Side-chain replacements in a minibinder against Chlamydiota TsaB

The site posed a mixed chemical problem: a binder had to cover a largely helical surface of small, aliphatic and aromatic residues while accommodating the arginine and lysine side chains beside them. The target was TsaB from Chlamydiota, the dimerization subunit of the tRNA threonylcarbamoyltransferase complex.

Target sequence: MKALILETSTQKSFLLLAKEGIPVKSKLLLGGPELSRTLAKEASMLLENEPVDFLLVGQGPGSYTGIRVGAALAKGLSFGWNIPLYGFCSLKAFAPNEDGPFTVLVDAKMGGVYALSGKRRGDQIDTDLPRLIRLHELEPLLQNNQTIVSPTPTELMKRLPHLTPKEASPSFSSLAAWAFLPEFQTPLELTYLSPFI

Starting 90-residue minibinder: MSFFKSLSSKEKKKFQEELDKAVKEFKENGDDDPEKLIDYFVKVSDKYFNNDAKRAVFDYLREVVKDTGGDITVDEVLDTFLHLVNLFFG

Structure prediction before any mutation:
């Protein structure tokens, strides 16, 4: 069985082709404005006219336009091939490999941060729901002795200079394995966390 | 059962010929509006795509144009469309 995994909600966007829980091909995408211009081309090149058996797409939180364009392609492929489409929290893609408690942080702009807290034990991950947190409320919520990561630490540190998050890259081996677990094969529910009102 | 109808080699060739004609006509009218170009693609596709295929392809193309704020070129929209056709029918 093969899965196509798409994540387009952050500046570290990617496509991942997995077979039997193992990465086969991957492509890091140009983030930002170029994403919409290149996504279908990159998917076409990666798949080489071979359909997959199911799809996973990052549902956010993150860039509103990035989430929408990734979801639109995934929905189109799901309809076109008549295959299942599942969603996953986009921040899970950046979960650290080391065991123990962690928090993934992404700058949400407008005075906020997207956060996903969880715990890793080997190949298993257990997370809370993603949250939008005000900048001034963030540091009291971060426990000592946890791994703090961000796909874009430099942008985050400009607004939170007291944090030293490790830079996270997509966990392709983890995502490929998780994509084939029933507990990760959940209905797509796009996550548009609103700014503070 | 697939939501996409398979195209024969003859149908693919005729589709490409009709598409090339439509793009030429659009450009000769002096138009550069990406949304109007998509309307031309919809018309060409009516004989070749079922309703599910049209929805899948054109919902995506309209999201691309929206995401770029309309700053995408005619050639970029055409290139994106051809890659979508290849994904679904190749």
């Amino acid at each position: 069985m093969k899965a196509l995994i798409l994540e387009t909600s952050t500046q570290k966007s990617f496509l991942l082709l997995a077979k039997e829980g193992i990465p086969v091909k991957s492509k890091l995408l140009l983030g930002g404005p170029e994403l919409s211009r290149t996504l279908a081309k990159e998917a076409s090149m990666l798949l080489e006219n071979e359909p997959v058996d199911f799809l996973l797409v990052g549902q956010g939180p993150g860039s509103y336009t990035g989430i929408r364009v990734g979801a639109a392609l995934a929905k189109g492929l799901s309809f076109g091939w008549n295959i299942p489409l599942y969603g996953f929290c986009s921040l899970k893609a950046f979960a650290p490999n080391e065991d123990g408690p962690f928090t993934v942080l992404v700058d949400a702009k407008m005075g906020g941060v997207y956060a996903l807290s969880g715990k890793r034990r080997g190949d298993q991950i257990d997370t809370d729901l993603p949250r939008l947190i005000r900048l001034h409320e963030l540091e009291p919520l971060l426990q000592n002795n946890q791994t703090i990561v961000s796909p874009t630490p430099t942008e985050l540190m400009k607004r939170l200079p007291h944090l030293t998050p490790k830079e996270a890259s997509p966990s392709f081996s983890s995502l490929a394995a998780w994509a084939f677990l029933p507990e990760f094969q959940t209905p797509l529910e796009l996550t548009y966390l609103s700014p503070f009102i | 059962m697939s939501f996409f109808k398979s195209l024969s080699s003859k149908e693919k060739k005729k589709f490409q010929e009709e598409l090339d004609k439509a793009v030429k006509e659009f450009k000769e009218n002096g138009d550069d509006d990406p949304e109007k170009l998509i309307d031309y693609f919809v018309k060409v596709s009516d004989k070749y795509f079922n309703n599910d295929a049209k929805r899948a392809v054109f919902d995506y193309l309209r999201e691309v144009v929206k995401d770029t704020g309309g700053d995408i070129t005619v050639d970029e929209v055409l290139d994106t469309f051809l890659h979508l056709v290849n994904l679904f029918f190749g």

All structures and binding effects described here were computed, and none was measured. Each mutant was made from the running best, initially the starting design, and compared with it. All replacements were in the binder, whose helices 3 and 4 faced the target.

(1) Introducing p.Phe3Leu and p.Phe88Pro decreased predicted affinity. Binder loop residue Phe3 had rested on target Phe79, and Phe88 in helix 4 on target Gly76 and Leu77. The mutant could not be placed reliably. Proline may have disturbed the helix as well as removing a ring, but neither replacement was isolated.

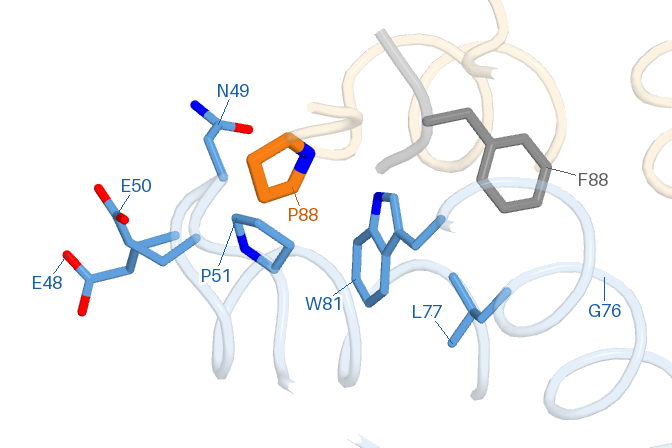
The p.Phe88Pro mutant overlaid on the earlier pose near target Gly76, Leu77 and Trp81, with the old side chain gray, the new orange and target residues blue. Here and below, any dashes link polar atoms that lie close in one sampled model; the text follows the consensus of the predictions, so the two can differ.

(2) For p.Tyr60Met, p.Glu63Asp and p.Asp67Gln, the predicted outcome was a large loss of affinity. Along binder helix 3, Tyr60 had covered target Ala40, Val69, Ala72 and Leu73, Glu63 had paired with target Arg68, and Asp67 had hydrogen-bonded to target Ser36 and Thr65. No dependable model emerged to show which interactions were lost.

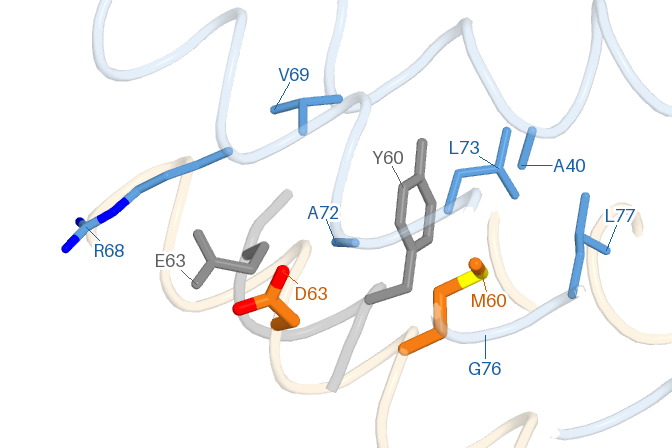
Replacements p.Tyr60Met and p.Glu63Asp with target Ala40, Arg68, Val69, Ala72 and Leu73.

(3) With p.Leu84Met, the modelled complex stayed about as strong as before. Both side chains reached target Ala40 from helix 4, suggesting that one medium-sized hydrophobic residue could stand in for another. Leucine was retained.

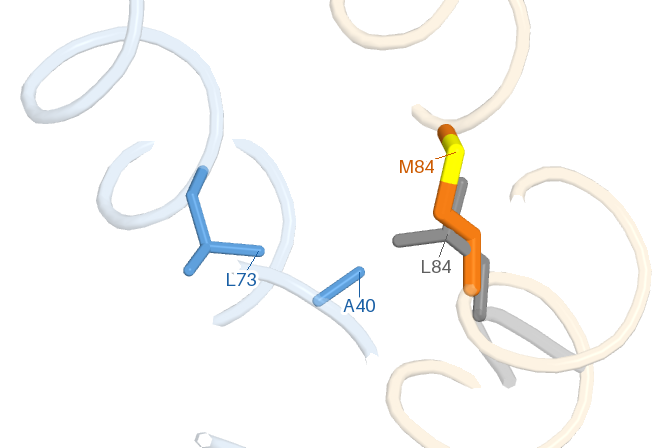
Replacement p.Leu84Met with target Ala40 and Leu73.

(4) Bearing p.Lys66Phe, the binder was predicted to bind more strongly and became the running best. The helix 3 lysine had lain near positively charged target Arg68, whereas phenylalanine met target Thr65. Relief of repulsion and added nonpolar contact probably contributed, although contacts elsewhere also shifted.

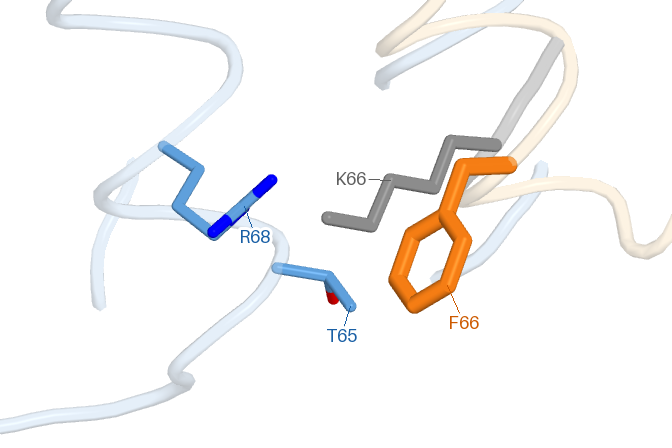
Replacement p.Lys66Phe with target Thr65 and Arg68.

(5) The prediction for p.Asp52Tyr and p.Phe88Asn was that binding went down. Binder position 52, in helix 3, kept its contact with target Phe79. Binder Phe88 had lain against target Leu73, Gly76 and Leu77, but asparagine only grazed target Gly80 and Trp81, making lost hydrophobic burial a plausible cause.

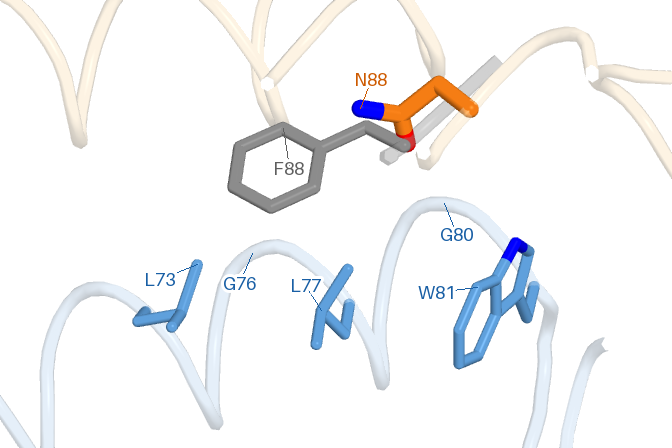
Replacement p.Phe88Asn with target Leu73, Gly76, Leu77, Gly80 and Trp81.

(6) The p.Leu84Gln change seemed to hurt predicted binding. Leucine had sat against target Ala40, which glutamine scarcely reached. Since the similarly sized methionine had been tolerated, polarity was the likelier difficulty.

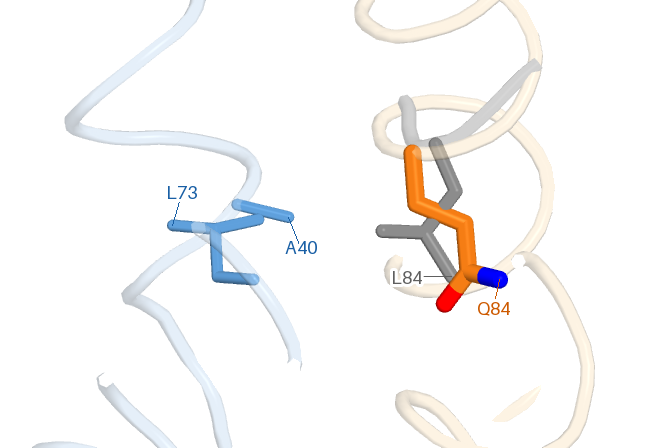
Replacement p.Leu84Gln with target Ala40 and Leu73.

(7) Introducing p.Asp67Ala and p.Phe88Glu greatly decreased predicted affinity. Alanine gave up the hydrogen bond to target Ser36, and glutamate only skimmed target Gly76 and Leu77, which the ring had covered. Both the missing bond and a charge facing nonpolar surface may have been costly.

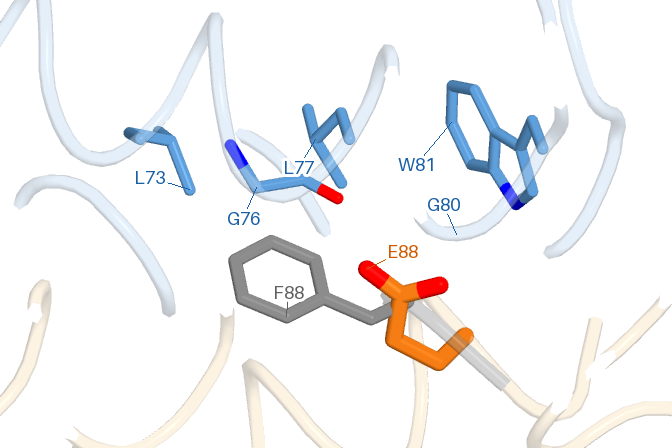
Replacement p.Phe88Glu with target Leu73, Gly76, Leu77, Gly80 and Trp81.

(8) For p.Ala53Ile and p.His83Ser, the predicted outcome was a gain of affinity, and both joined the running best. In helix 3, alanine had contacted target Phe79, whereas isoleucine lay on target Gly80, where the absent side chain may have left room for it. In helix 4, serine kept histidine's contacts with target Ala40 and Lys41. Neither replacement could be credited alone.

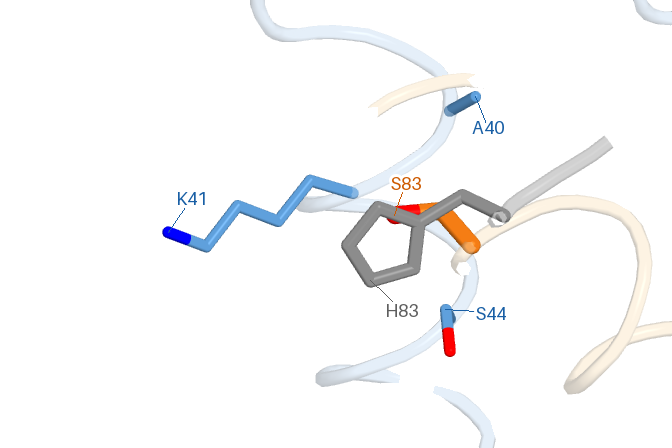
Replacement p.His83Ser with target Ala40, Lys41 and Ser44.

(9) After p.Glu63Tyr, p.Asp79Gly and p.Asn86Ser, the complex had about the same computed strength, and the mutant was set aside. Binder positions 63 and 79 lost salt bridges to target Arg68 and Lys41, respectively, while serine preserved the hydrogen bond to target Ser44. Tyrosine spread across target Arg68, Val69 and Ala72, perhaps offsetting the losses.

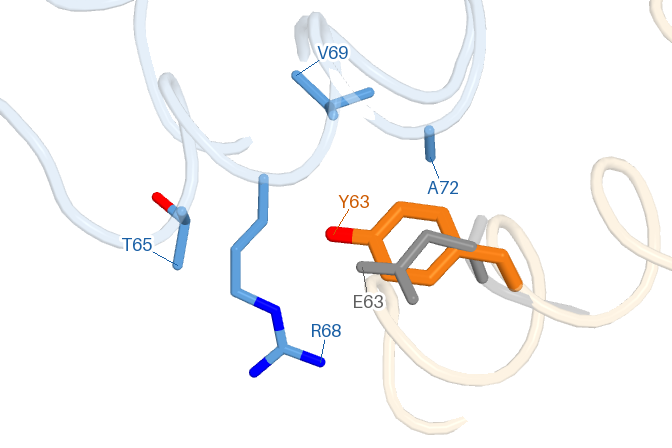
Replacement p.Glu63Tyr with target Arg68, Val69 and Ala72.

(10) Bearing p.Phe3Val and p.Ile53Met, the binder was expected to bind much less strongly. Binder position 3 made only marginal contact before and after. Methionine lost isoleucine's hold on target Gly80 and found no lasting partner, suggesting that a compact, branched side chain fitted better.

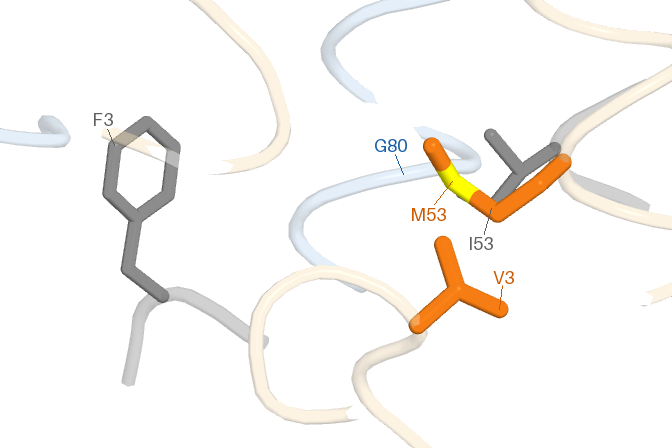
Replacements p.Phe3Val and p.Ile53Met near target Gly80, with the old binder overlaid on the new pose.

(11) The prediction for p.Tyr60Trp was that binding fell sharply. Tyrosine had fitted among target Ala40, Val69, Ala72 and Leu73, and the mutant gave no trustworthy binding arrangement. The double ring was probably too large for this space.

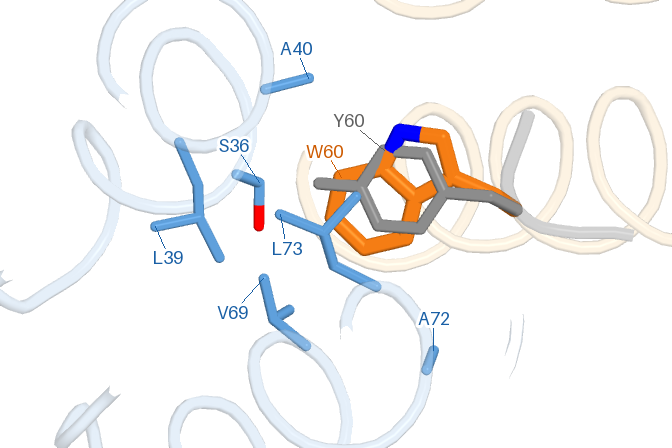
Replacement p.Tyr60Trp with target Ala40, Val69, Ala72 and Leu73.

(12) Together, p.Asp52Ala, p.Ile53Phe and p.Leu87Phe seemed to hurt predicted binding severely. Alanine still met target Phe79, but binder Phe53 lost target Gly80. In helix 4, binder Phe87 kept contact with target Ser44, Leu77 and Trp81 and added Ala43, yet lacked leucine's backbone hydrogen bond to target Trp81. Either new ring may have fitted poorly.

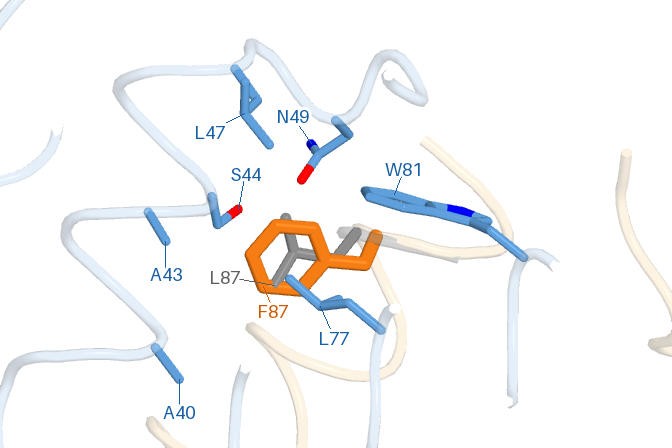
Replacement p.Leu87Phe with target Ala43, Ser44, Leu77 and Trp81.

(13) Introducing p.Met1Ser, p.Phe3Leu and p.Tyr60Phe left predicted affinity essentially unchanged, and none was kept. Binder position 1 lost contact with target Asn82, and position 3 stayed peripheral. Phenylalanine retained tyrosine's nonpolar partners, suggesting that the hydroxyl was dispensable.

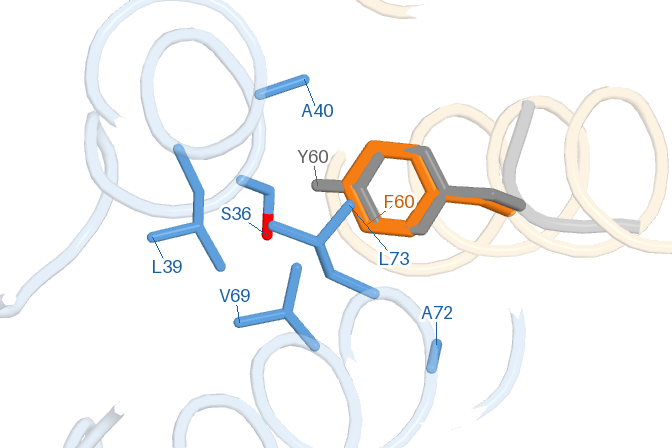
Replacement p.Tyr60Phe with target Ala40, Val69, Ala72 and Leu73.

(14) For p.Ser2Arg, the predicted outcome was no appreciable change in affinity, so the running best stood. The loop serine had no consistent partner, and arginine merely brushed target Val52, Trp81 and Ile83, apparently too lightly to matter.

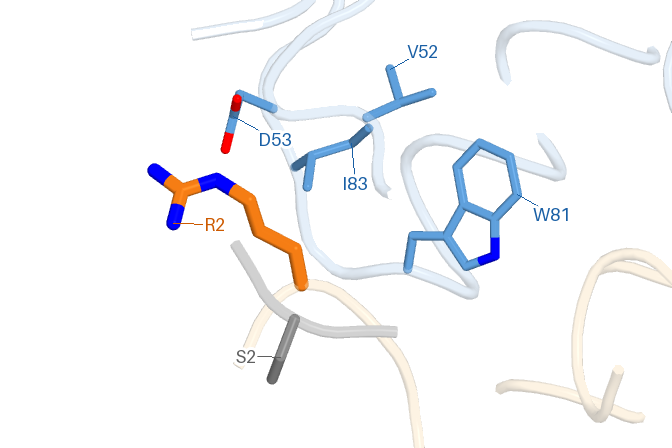
Replacement p.Ser2Arg near target Val52, Trp81 and Ile83, with the old binder overlaid on the new pose.

(15) Owing to p.Val64Leu and p.Asn86Met, the modelled complex weakened greatly. In helix 3, leucine extended valine's contact with target Ser36 to Arg37, while methionine forfeited the hydrogen bond to target Ser44. Binder Glu63 and Phe66 lost contacts with target Ala72 and Arg68, respectively, so crowding may also have contributed.

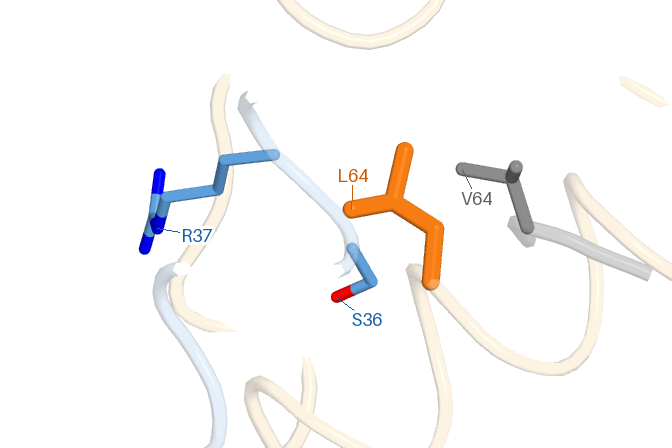
Replacement p.Val64Leu with target Ser36 and Arg37.

(16) The combination of p.Met1Ser, p.Phe4Val and p.Thr80Val seemed to help predicted binding and became the running best. In the binder's loop, position 1 lost target Asn82, and the previously unengaged position 4 lightly touched target Trp81. In helix 4, valine settled against target Arg37, which threonine had only grazed. A methyl in place of a hydroxyl may have suited arginine's aliphatic stem, but this effect was not isolated.

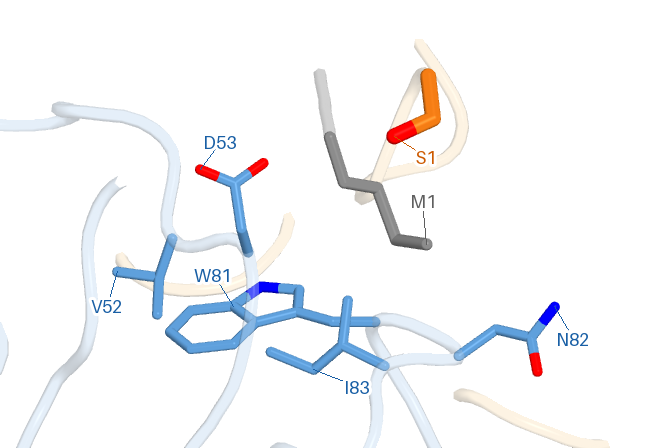
Replacement p.Met1Ser with target Trp81, Asn82 and Ile83.

(17) The prediction for p.Phe3Ser, p.Arg55Lys and p.Asp67Phe was that binding stayed roughly flat, and they were not adopted. Serine lost target Trp81 and Ile83, while lysine in helix 3 kept target Phe79. Binder Phe67 exchanged a hydrogen bond for broader contact across target Ser36, Thr65, Arg68 and Val69, possibly an even trade.

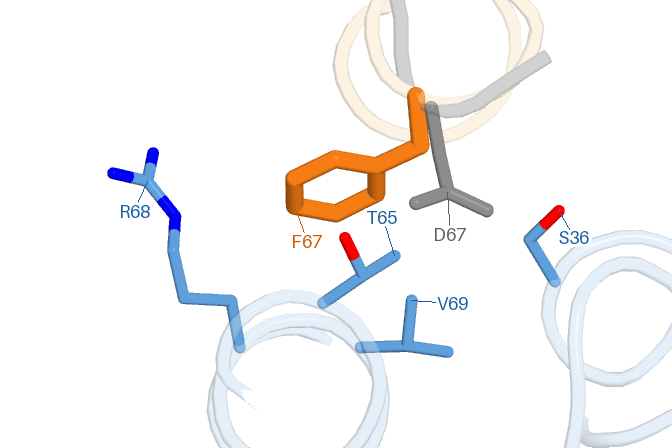
Replacement p.Asp67Phe with target Ser36, Thr65, Arg68 and Val69.

(18) The p.Ala56His change seemed to hurt predicted binding badly. Alanine in helix 3 had nestled against target Gly76. Histidine additionally reached target Phe79, but binder Ile53, Arg55 and Glu63 lost contact with target Gly80, Phe79 and Ala72, respectively. Its bulk probably wedged the helices apart.

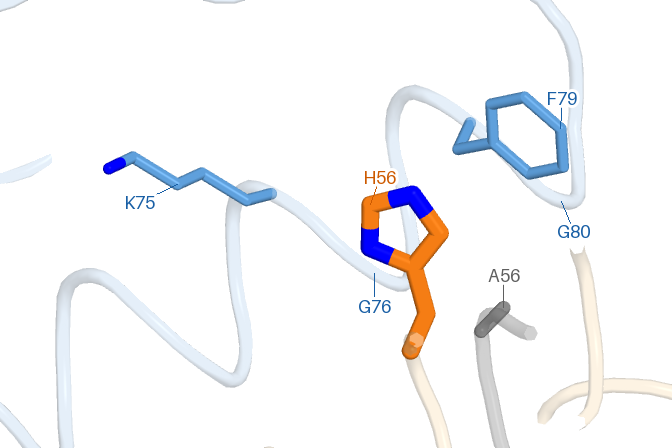
Replacement p.Ala56His with target Gly76, Phe79 and Gly80.

The best design overall was mutant 16, carrying p.Met1Ser, p.Phe4Val, p.Ala53Ile, p.Lys66Phe, p.Thr80Val and p.His83Ser. Its predicted binding was far better than that of the starting design, and its interface was modelled with confidence.

Final sequence: SSFVKSLSSKEKKKFQEELDKAVKEFKENGDDDPEKLIDYFVKVSDKYFNNDIKRAVFDYLREVVFDTGGDITVDEVLDVFLSLVNLFFG

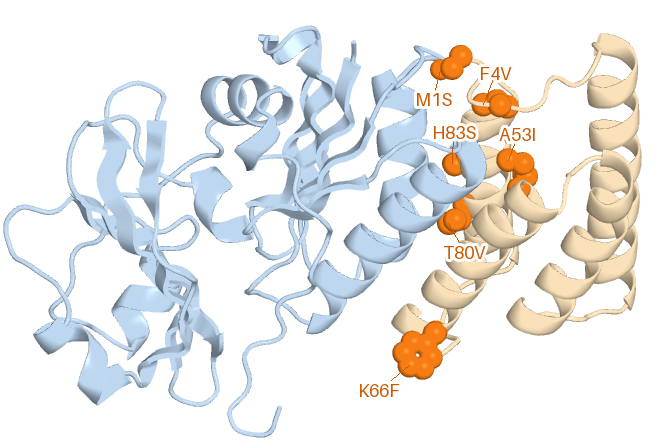
The final complex, with the target pale blue, the binder pale orange and side chains differing from the start as orange spheres.

The predictions favored a closely fitted nonpolar core on binder helices 3 and 4. This meant a small Ala56 against target Gly76, a single aromatic ring at binder position 60 over target Ala72 and Leu73, and leucine or methionine at binder position 84 against target Ala40. Beside target Arg68, phenylalanine was preferred to lysine at binder position 66. Less directly, combined replacements supported binder Ile53 on target Gly80, binder Leu87 and Phe88 around target Leu77 and Trp81, and binder Val80 on target Arg37.

Polar contacts appeared more negotiable. Binder Glu63 and Asp67 could give way to aromatic residues making broader contact, and binder Asn86 to a serine that still bonded to target Ser44. The predictions disfavored added bulk at binder positions 56 and 60, a polar side chain at 84 and, in combined mutants, proline, asparagine or glutamate at 88.